Side-chain replacements in a minibinder against a bacterial MOSC domain-containing protein

Target sequence: MPEQSSLQTLFDTLPQTGRVEWIGIRPARGEPMQALDSVSVTPGKGLEGDRFKGRETSKRQVTLIQKEHLHAIASCLHREAIEPEIFRRNIVVSGLNLLALKDKRFRIGGVVLEYTGLCHPCSKMETALGPGGYNAMRGHGGITTRVVEGGELALGDGVQALL

Starting binder, 87 residues: GLNTSPSAEDYNDFEYELFLEIDEDGRLNAVMRITADKEDIGTVSAIDVLVVLMSFAESEGVSLDESSFRPVYDEDGTEVDVYVRAR

Modelled complex:
Amino acid sequence: MPEQSSLQTLFDTLPQTGRVEWIGIRPARGEPMQALDSVSVTPGKGLEGDRFKGRETSKRQVTLIQKEHLHAIASCLHREAIEPEIFRRNIVVSGLNLLALKDKRFRIGGVVLEYTGLCHPCSKMETALGPGGYNAMRGHGGITTRVVEGGELALGDGVQALL
Amino acid sequence: GLNTSPSAEDYNDFEYELFLEIDEDGRLNAVMRITADKEDIGTVSAIDVLVVLMSFAESEGVSLDESSFRPVYDEDGTEVDVYVRAR
Repeated sequence: MPEQSSLQTLFDTLPQTGRVEWIGIRPARGEPMQALDSVSVTPGKGLEGDRFKGRETSKRQVTLIQKEHLHAIASCLHREAIEPEIFRRNIVVSGLNLLALKDKRFRIGGVVLEYTGLCHPCSKMETALGPGGYNAMRGHGGITTRVVEGGELALGDGVQALL
Repeated sequence: GLNTSPSAEDYNDFEYELFLEIDEDGRLNAVMRITADKEDIGTVSAIDVLVVLMSFAESEGVSLDESSFRPVYDEDGTEVDVYVRAR
């Protein structure tokens, strides 16, 4: 019979290593995102220069979205590509299913993050993406995280679960 | 109160968290806790808050009664908890 340890082993088998494809900050309310090559990350403050304000226990300090989901959204809208800035997430990652990080911590460069939940699209994504954009993004909106250990991360850094 | 204008700012431009909570009456609620400067709170779109709460509840397997939408502000006006009860 299956054991609970067998189920946990299944969830913890994560040989995938993601890669940071894009980094952005929101410098002020209503301002376009600014793309960066690298950034310092601090517990309670998120990415340096981002408008995020909160504390070390805040659950939305850094947001991530999969590059594969940007392609899925674009495909649903019959477009070849959609610029990452439109989604207003901090980090685009390829090669790792971010949902598999549920209940886990993970490392990017010198930074340790902890999964805290799904980052759901809002109705304004319909304006940003055009008709059907909100529905194209449902389930593909990425994740929210808490910063556990600060440091620096950069384009091309590996993304890997801490098991 | 929350802003109902179509031009209101969306939730992506402010700090928030989502969670489930049992209230004093023993009823399950989906809650969005929004933290922002006092002037920013007034720009938060009520419809976007509700849309995100409905999506969050869906992902948690919870059906909501959207007519129970109820914002609760802290003393300083820098935090609002928006409650929507489960059916």

The site on this MOSC domain-containing protein consisted mostly of loops. A basic stretch of target surface, including Arg26, Arg29, Arg51, Lys59 and Arg60, faced an acidic loop and the first strand of the binder. The binder's second helix lay against target His120, Cys122, Ser123, Lys124, Tyr134 and Arg138. All structures and outcomes here were computed rather than measured, so real binding may differ.

The first design carried E15D, in the binder's loop, where Glu15 had rested against target Ser58. The modelled interface was plausibly more stable, and this became the running best. Asp15 hydrogen-bonded to Ser58 and lay against target Phe52. The shorter side chain probably held its carboxylate at a better distance from the serine hydroxyl.

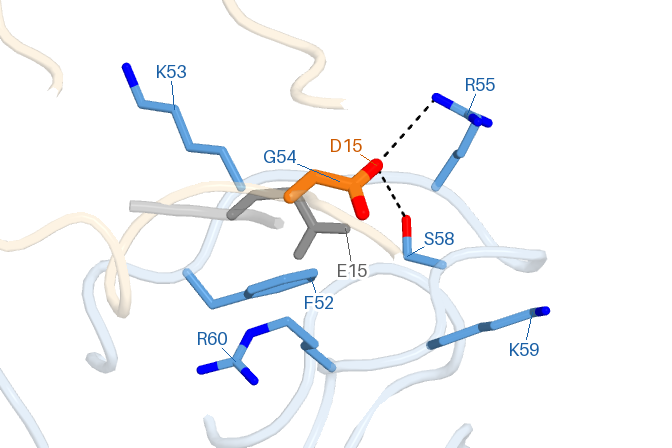
E15D, with the old side chain gray, the new one orange and target residues, including Phe52 and Ser58, blue. The close-ups each come from a single predicted structure, whose polar contacts are dashed; the description keeps to bonds found in a majority of the models.

V52I enlarged a valine in the second helix that touched target Cys122. The predicted consequence was preserved binding, and valine stayed. Ile52 touched the same cysteine, while binder Asn12 lost a hydrogen bond to target Arg60. The extra carbon apparently found nothing useful to fill.

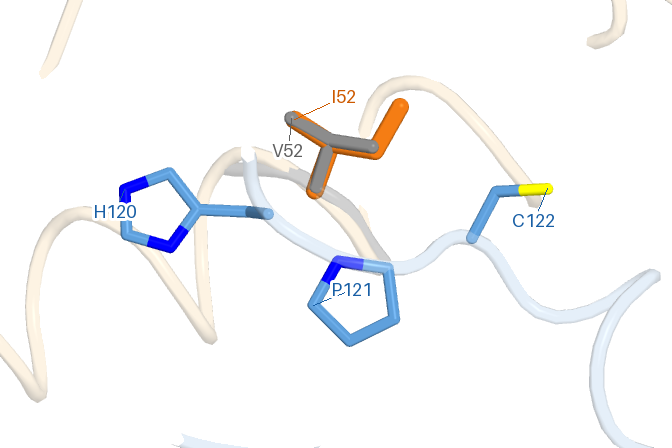
V52I beside target His120, Pro121 and Cys122.

D48Y replaced a second-helix aspartate that contacted target Cys122, hydrogen-bonded to the backbone and side chain of Ser123, and formed a salt bridge with Lys124. The computed verdict was reduced binding, so it was dropped. Tyr48 kept only the cysteine contact, and the binder's loop lost contacts with target Arg29 and Arg88. A bulky ring probably could not reproduce the carboxylate's close polar fit.

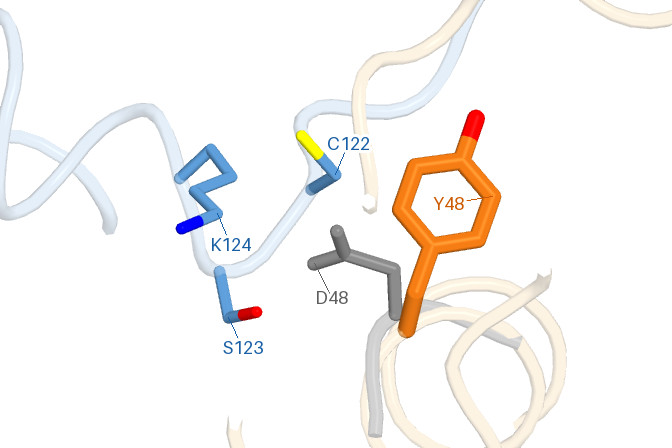
D48Y beside target Cys122, Ser123 and Lys124.

D40E lengthened an acid in the first helix that paired with target Arg29. With it in the sequence, expected affinity was about unchanged, and aspartate stayed. Glu40 reached target Arg51 and Lys53 as well as Arg29. Salt bridges between flexible side chains often gain little over contact with water, which may have applied here.

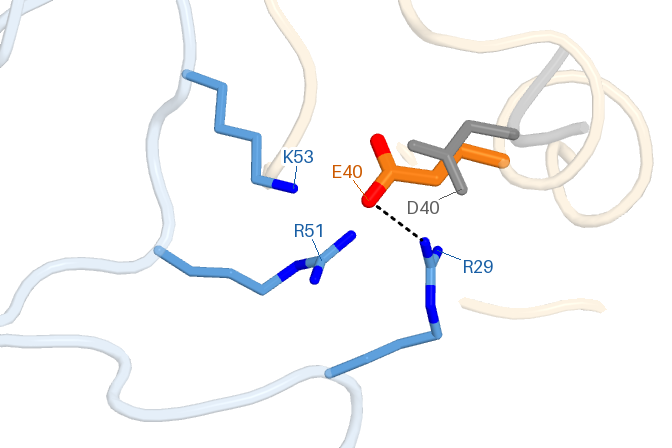
D40E with target Arg29, Arg51 and Lys53.

N12K changed a loop asparagine that hydrogen-bonded to target Arg26 through its backbone and to Arg60 through its side chain. Modelled in the complex, this design was seemingly a weaker binder and was set aside. Lys12 lost those bonds and lay against target Cys122, while binder Asp10 lost its salt bridge to target Arg88. A positive charge was probably unwelcome among these arginines.

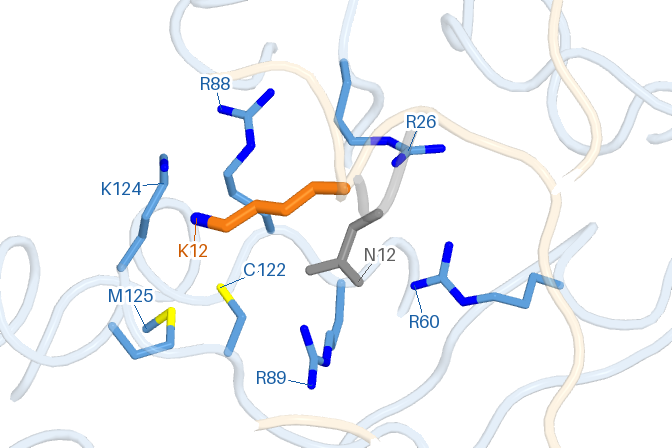
N12K with target residues including Arg26, Arg60, Arg88 and Cys122.

E9Q neutralized a loop glutamate that lay along target Arg29 and formed a salt bridge with it. Relative to the running best, predicted affinity was maintained, and glutamate stayed. Gln9 remained against Arg29 and hydrogen-bonded to it, which may have been an adequate substitute. Binder Asp10 exchanged its bridge to target Arg88 for contact with target Lys124.

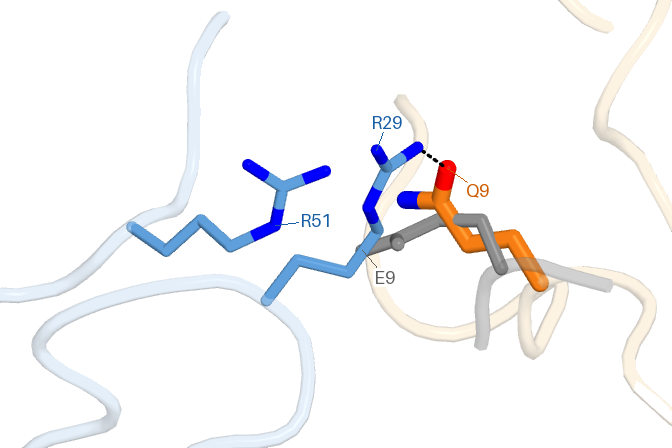
E9Q near target Arg29 and Arg51.

D48M returned to the helix aspartate that engaged target Cys122, Ser123 and Lys124. The computed interface was plausibly less stable, so Asp48 stayed. Met48 only grazed Cys122 and Ser123. Since a flexible side chain had fared poorly as well as a rigid ring, the missing polar interactions seemed a likelier cause than shape alone.

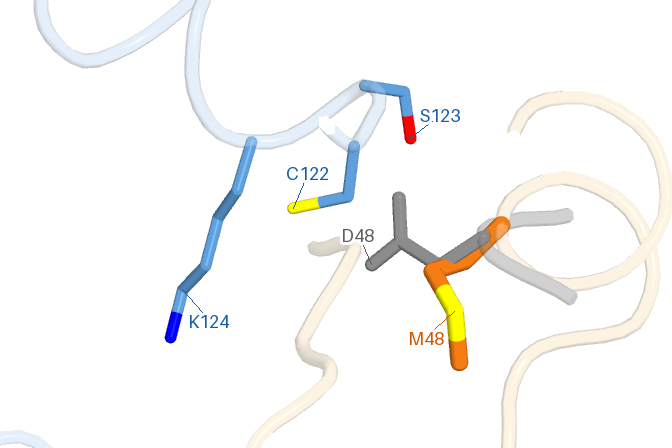
D48M beside target Cys122, Ser123 and Lys124.

D13H replaced a loop aspartate that formed salt bridges with target Arg26 and Arg51 and leaned on the latter. The modelled result was preserved binding, and the running best stood. His13 kept only the packing against Arg51, and salt bridges from binder Asp10 and Asp40 also disappeared. The contacts did not explain why these losses cost so little.

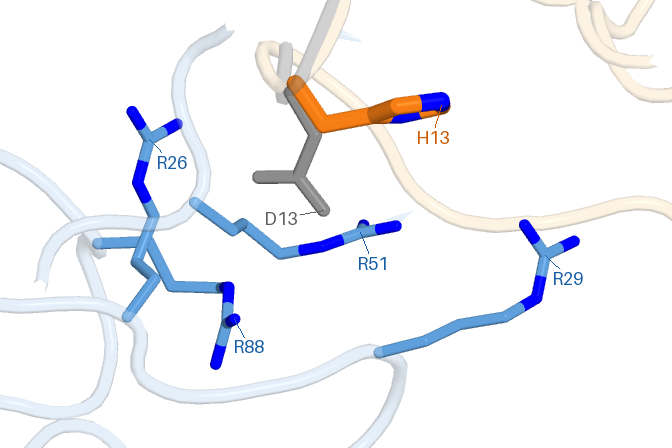
D13H among target Arg26, Arg29, Arg51 and Arg88.

I47F put an aromatic ring in the second helix, where Ile47 had only brushed target Ser123. The predicted verdict was improved binding, and it joined E15D in the running best. Phe47 settled against Ser123, as did neighbouring binder Asp48, although binder Asp40 lost its bridge to target Arg29. Closer packing around the serine probably accounted for the gain.

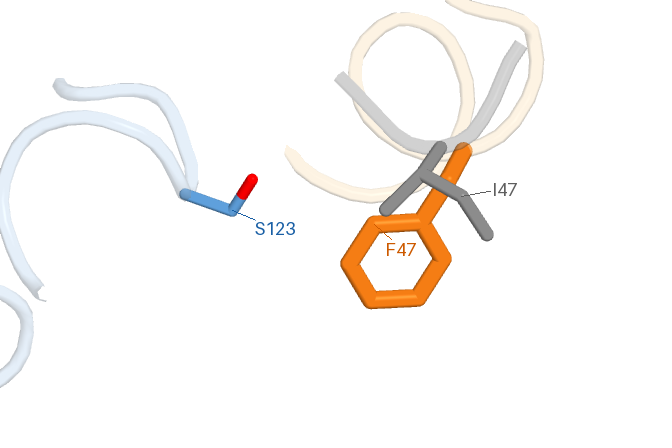
I47F next to target Ser123.

D40E was tried on this new background, where Asp40 paired with target Lys53. Once it was in place, expected affinity was about the same, and it was not kept. Glu40 merely skimmed target Arg51, while binder Thr43 came against target Arg29. Position 40 seemed to contribute little, whichever basic partner it found.

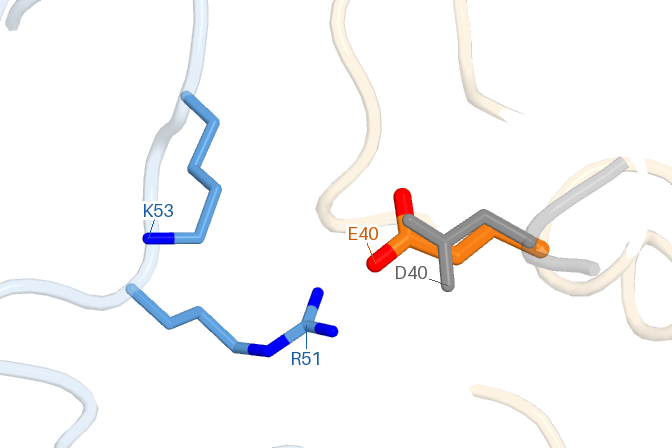
D40E with target Arg51 and Lys53.

F47V shrank the helix residue that now rested on target Ser123. In the modelled complex this design appeared to bind more weakly, so Phe47 stayed. Val47 hardly reached the serine, and binder Asp48 lost its packing there too. Like isoleucine, valine was probably too short to cover this spot.

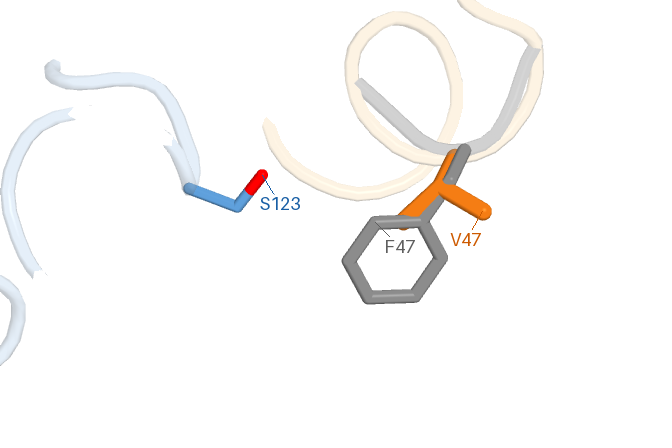
F47V next to target Ser123.

E17L replaced a first-strand glutamate that ran alongside target Lys59 and formed a salt bridge with it. Predicted affinity decreased against the running best, and the replacement was dropped. Leu17 still touched the lysine but could not pair with its charge, suggesting that this particular salt bridge mattered.

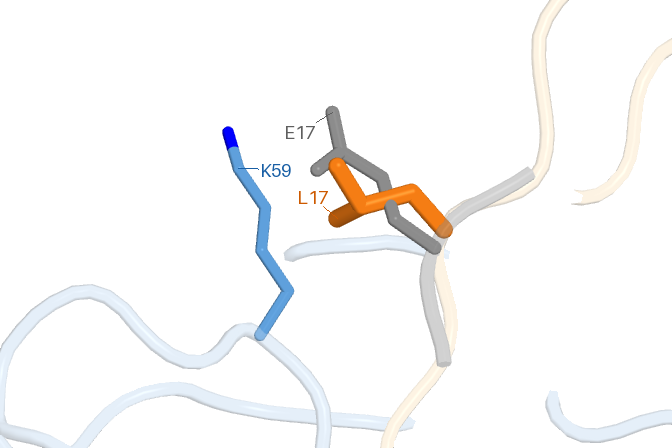
E17L next to target Lys59.

Y11E changed a loop tyrosine that had touched target His120 and Cys122 at the start but had no consistent partner in the running best. The modelled interface was plausibly as stable as before, and tyrosine stayed. Glu11 contacted target Arg29, hydrogen-bonded to the Gly30 backbone and bridged to Arg51 and Arg88. Binder Asp15 and Thr43 also gained contacts, while binder Asp13 lost its bridge to target Arg26. The cost of stripping water from another charge may have offset the gains.

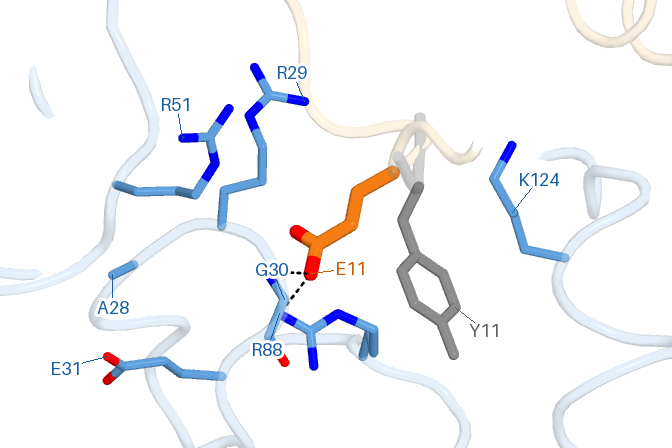
Y11E with target residues including Arg29, Gly30, Arg51 and Arg88.

Y11I put a branched hydrophobic residue in place of the same unengaged tyrosine. The predicted consequence was strengthened binding, and it was carried forward with E15D + I47F. Ile11 sat against target Cys122, and the backbone of binder Phe14 gained a hydrogen bond to target Arg60. Binder Asp10 met target Lys124, although binder Asp40 and Asp48 lost salt bridges. A compact nonpolar contact may have seated the loop better than tyrosine or glutamate could.

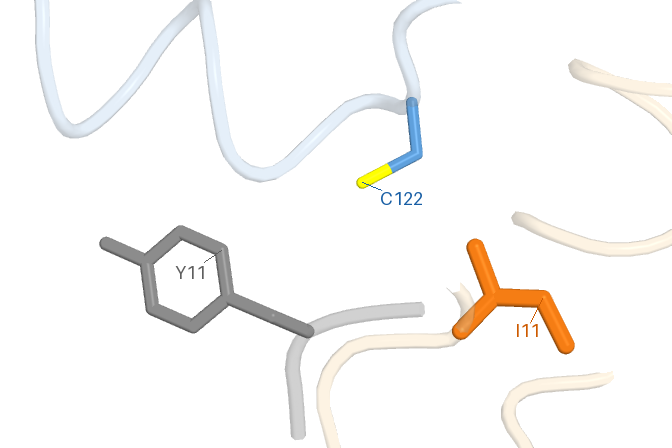
Y11I near target Cys122, with the old binder laid onto the new pose.

S55H enlarged a second-helix serine that touched target His120 and hydrogen-bonded to Tyr134. The computed verdict was essentially unchanged binding, so serine stayed. His55 hydrogen-bonded to target His120 and contacted it along with Pro121 and Arg138, while binder Val52 shifted from target Cys122 to His120. With the Tyr134 bond gone, this looked like an even trade.

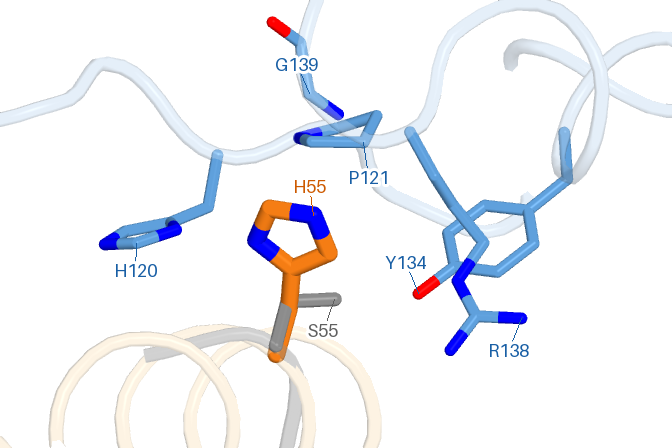
S55H with target residues including His120, Pro121, Tyr134 and Arg138.

D15M replaced the loop aspartate that touched target Phe52 and hydrogen-bonded to Ser58. With methionine there, expected affinity was far lower, and Asp15 stayed. Met15 kept the Phe52 contact but not the serine bond, and binder Asn12 and Phe14 lost their backbone bonds to target Arg60. Salt bridges regained by binder Asp40 and Asp48 did not compensate. The short aspartate probably anchored the surrounding loop, which would also fit its advantage over glutamate.

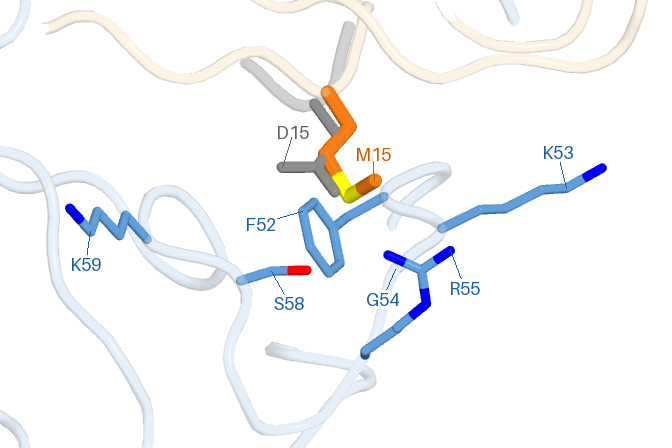
D15M with target residues including Phe52, Arg55 and Ser58.

D48M was repeated on the running best, where Asp48 touched target Cys122 and Ser123 and hydrogen-bonded to the serine, but no longer paired with Lys124. The modelled design was seemingly a weaker binder and was not kept. Met48 rested only against Lys124, while binder Asp40 regained its bridge to target Arg29. This pointed to the Ser123 hydrogen bonds as the aspartate's likely main contribution.

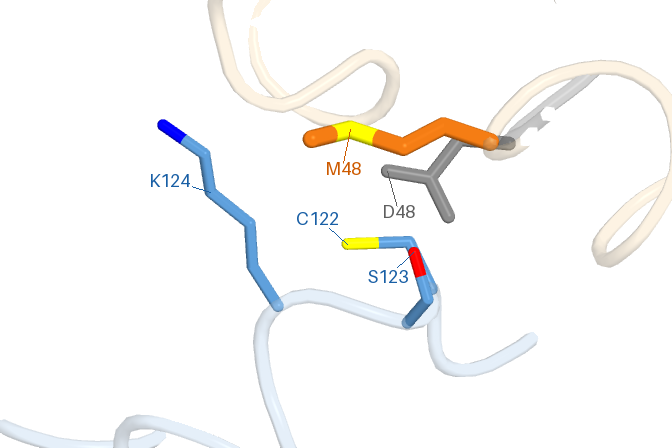
D48M on the updated binder, beside target Cys122, Ser123 and Lys124.

The best design overall carried Y11I + E15D + I47F. It was predicted to bind far better than the start, with a confidently modelled interface.

Its sequence: GLNTSPSAEDINDFDYELFLEIDEDGRLNAVMRITADKEDIGTVSAFDVLVVLMSFAESEGVSLDESSFRPVYDEDGTEVDVYVRAR

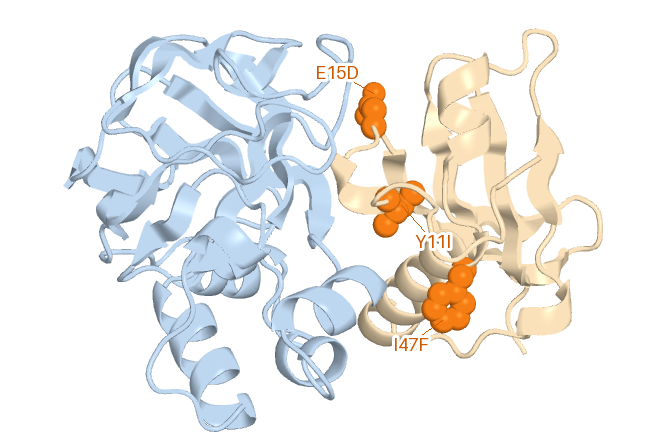
The whole final complex, with the target pale blue, the binder pale orange and the side chains changed by Y11I + E15D + I47F as orange spheres.

Along the binder's loop and first strand, the predictions favored short, well-placed hydrogen-bonding side chains: Asp15 for target Ser58 and Asn12 for target Arg60, supported by backbone bonds to that arginine. They also favored an acid at position 17 for target Lys59 and a compact hydrophobic residue at 11 against target Cys122. On the second helix, they favored an aromatic ring at 47 and aspartate at 48, both meeting target Ser123. Binder Tyr16, Val51, Phe56 and Glu58 also lined the interface but were never varied.

The predictions argued against methionine at binder position 15, methionine or tyrosine at 48, lysine at 12, leucine at 17 and smaller aliphatic residues at 47. Positions 9, 13, 40, 52 and 55 tolerated the replacements tried without benefiting. Although the site was rich in arginine and lysine, extra salt bridges alone did not raise predicted affinity, and the gains came with well-placed hydrogen bonds and closer packing.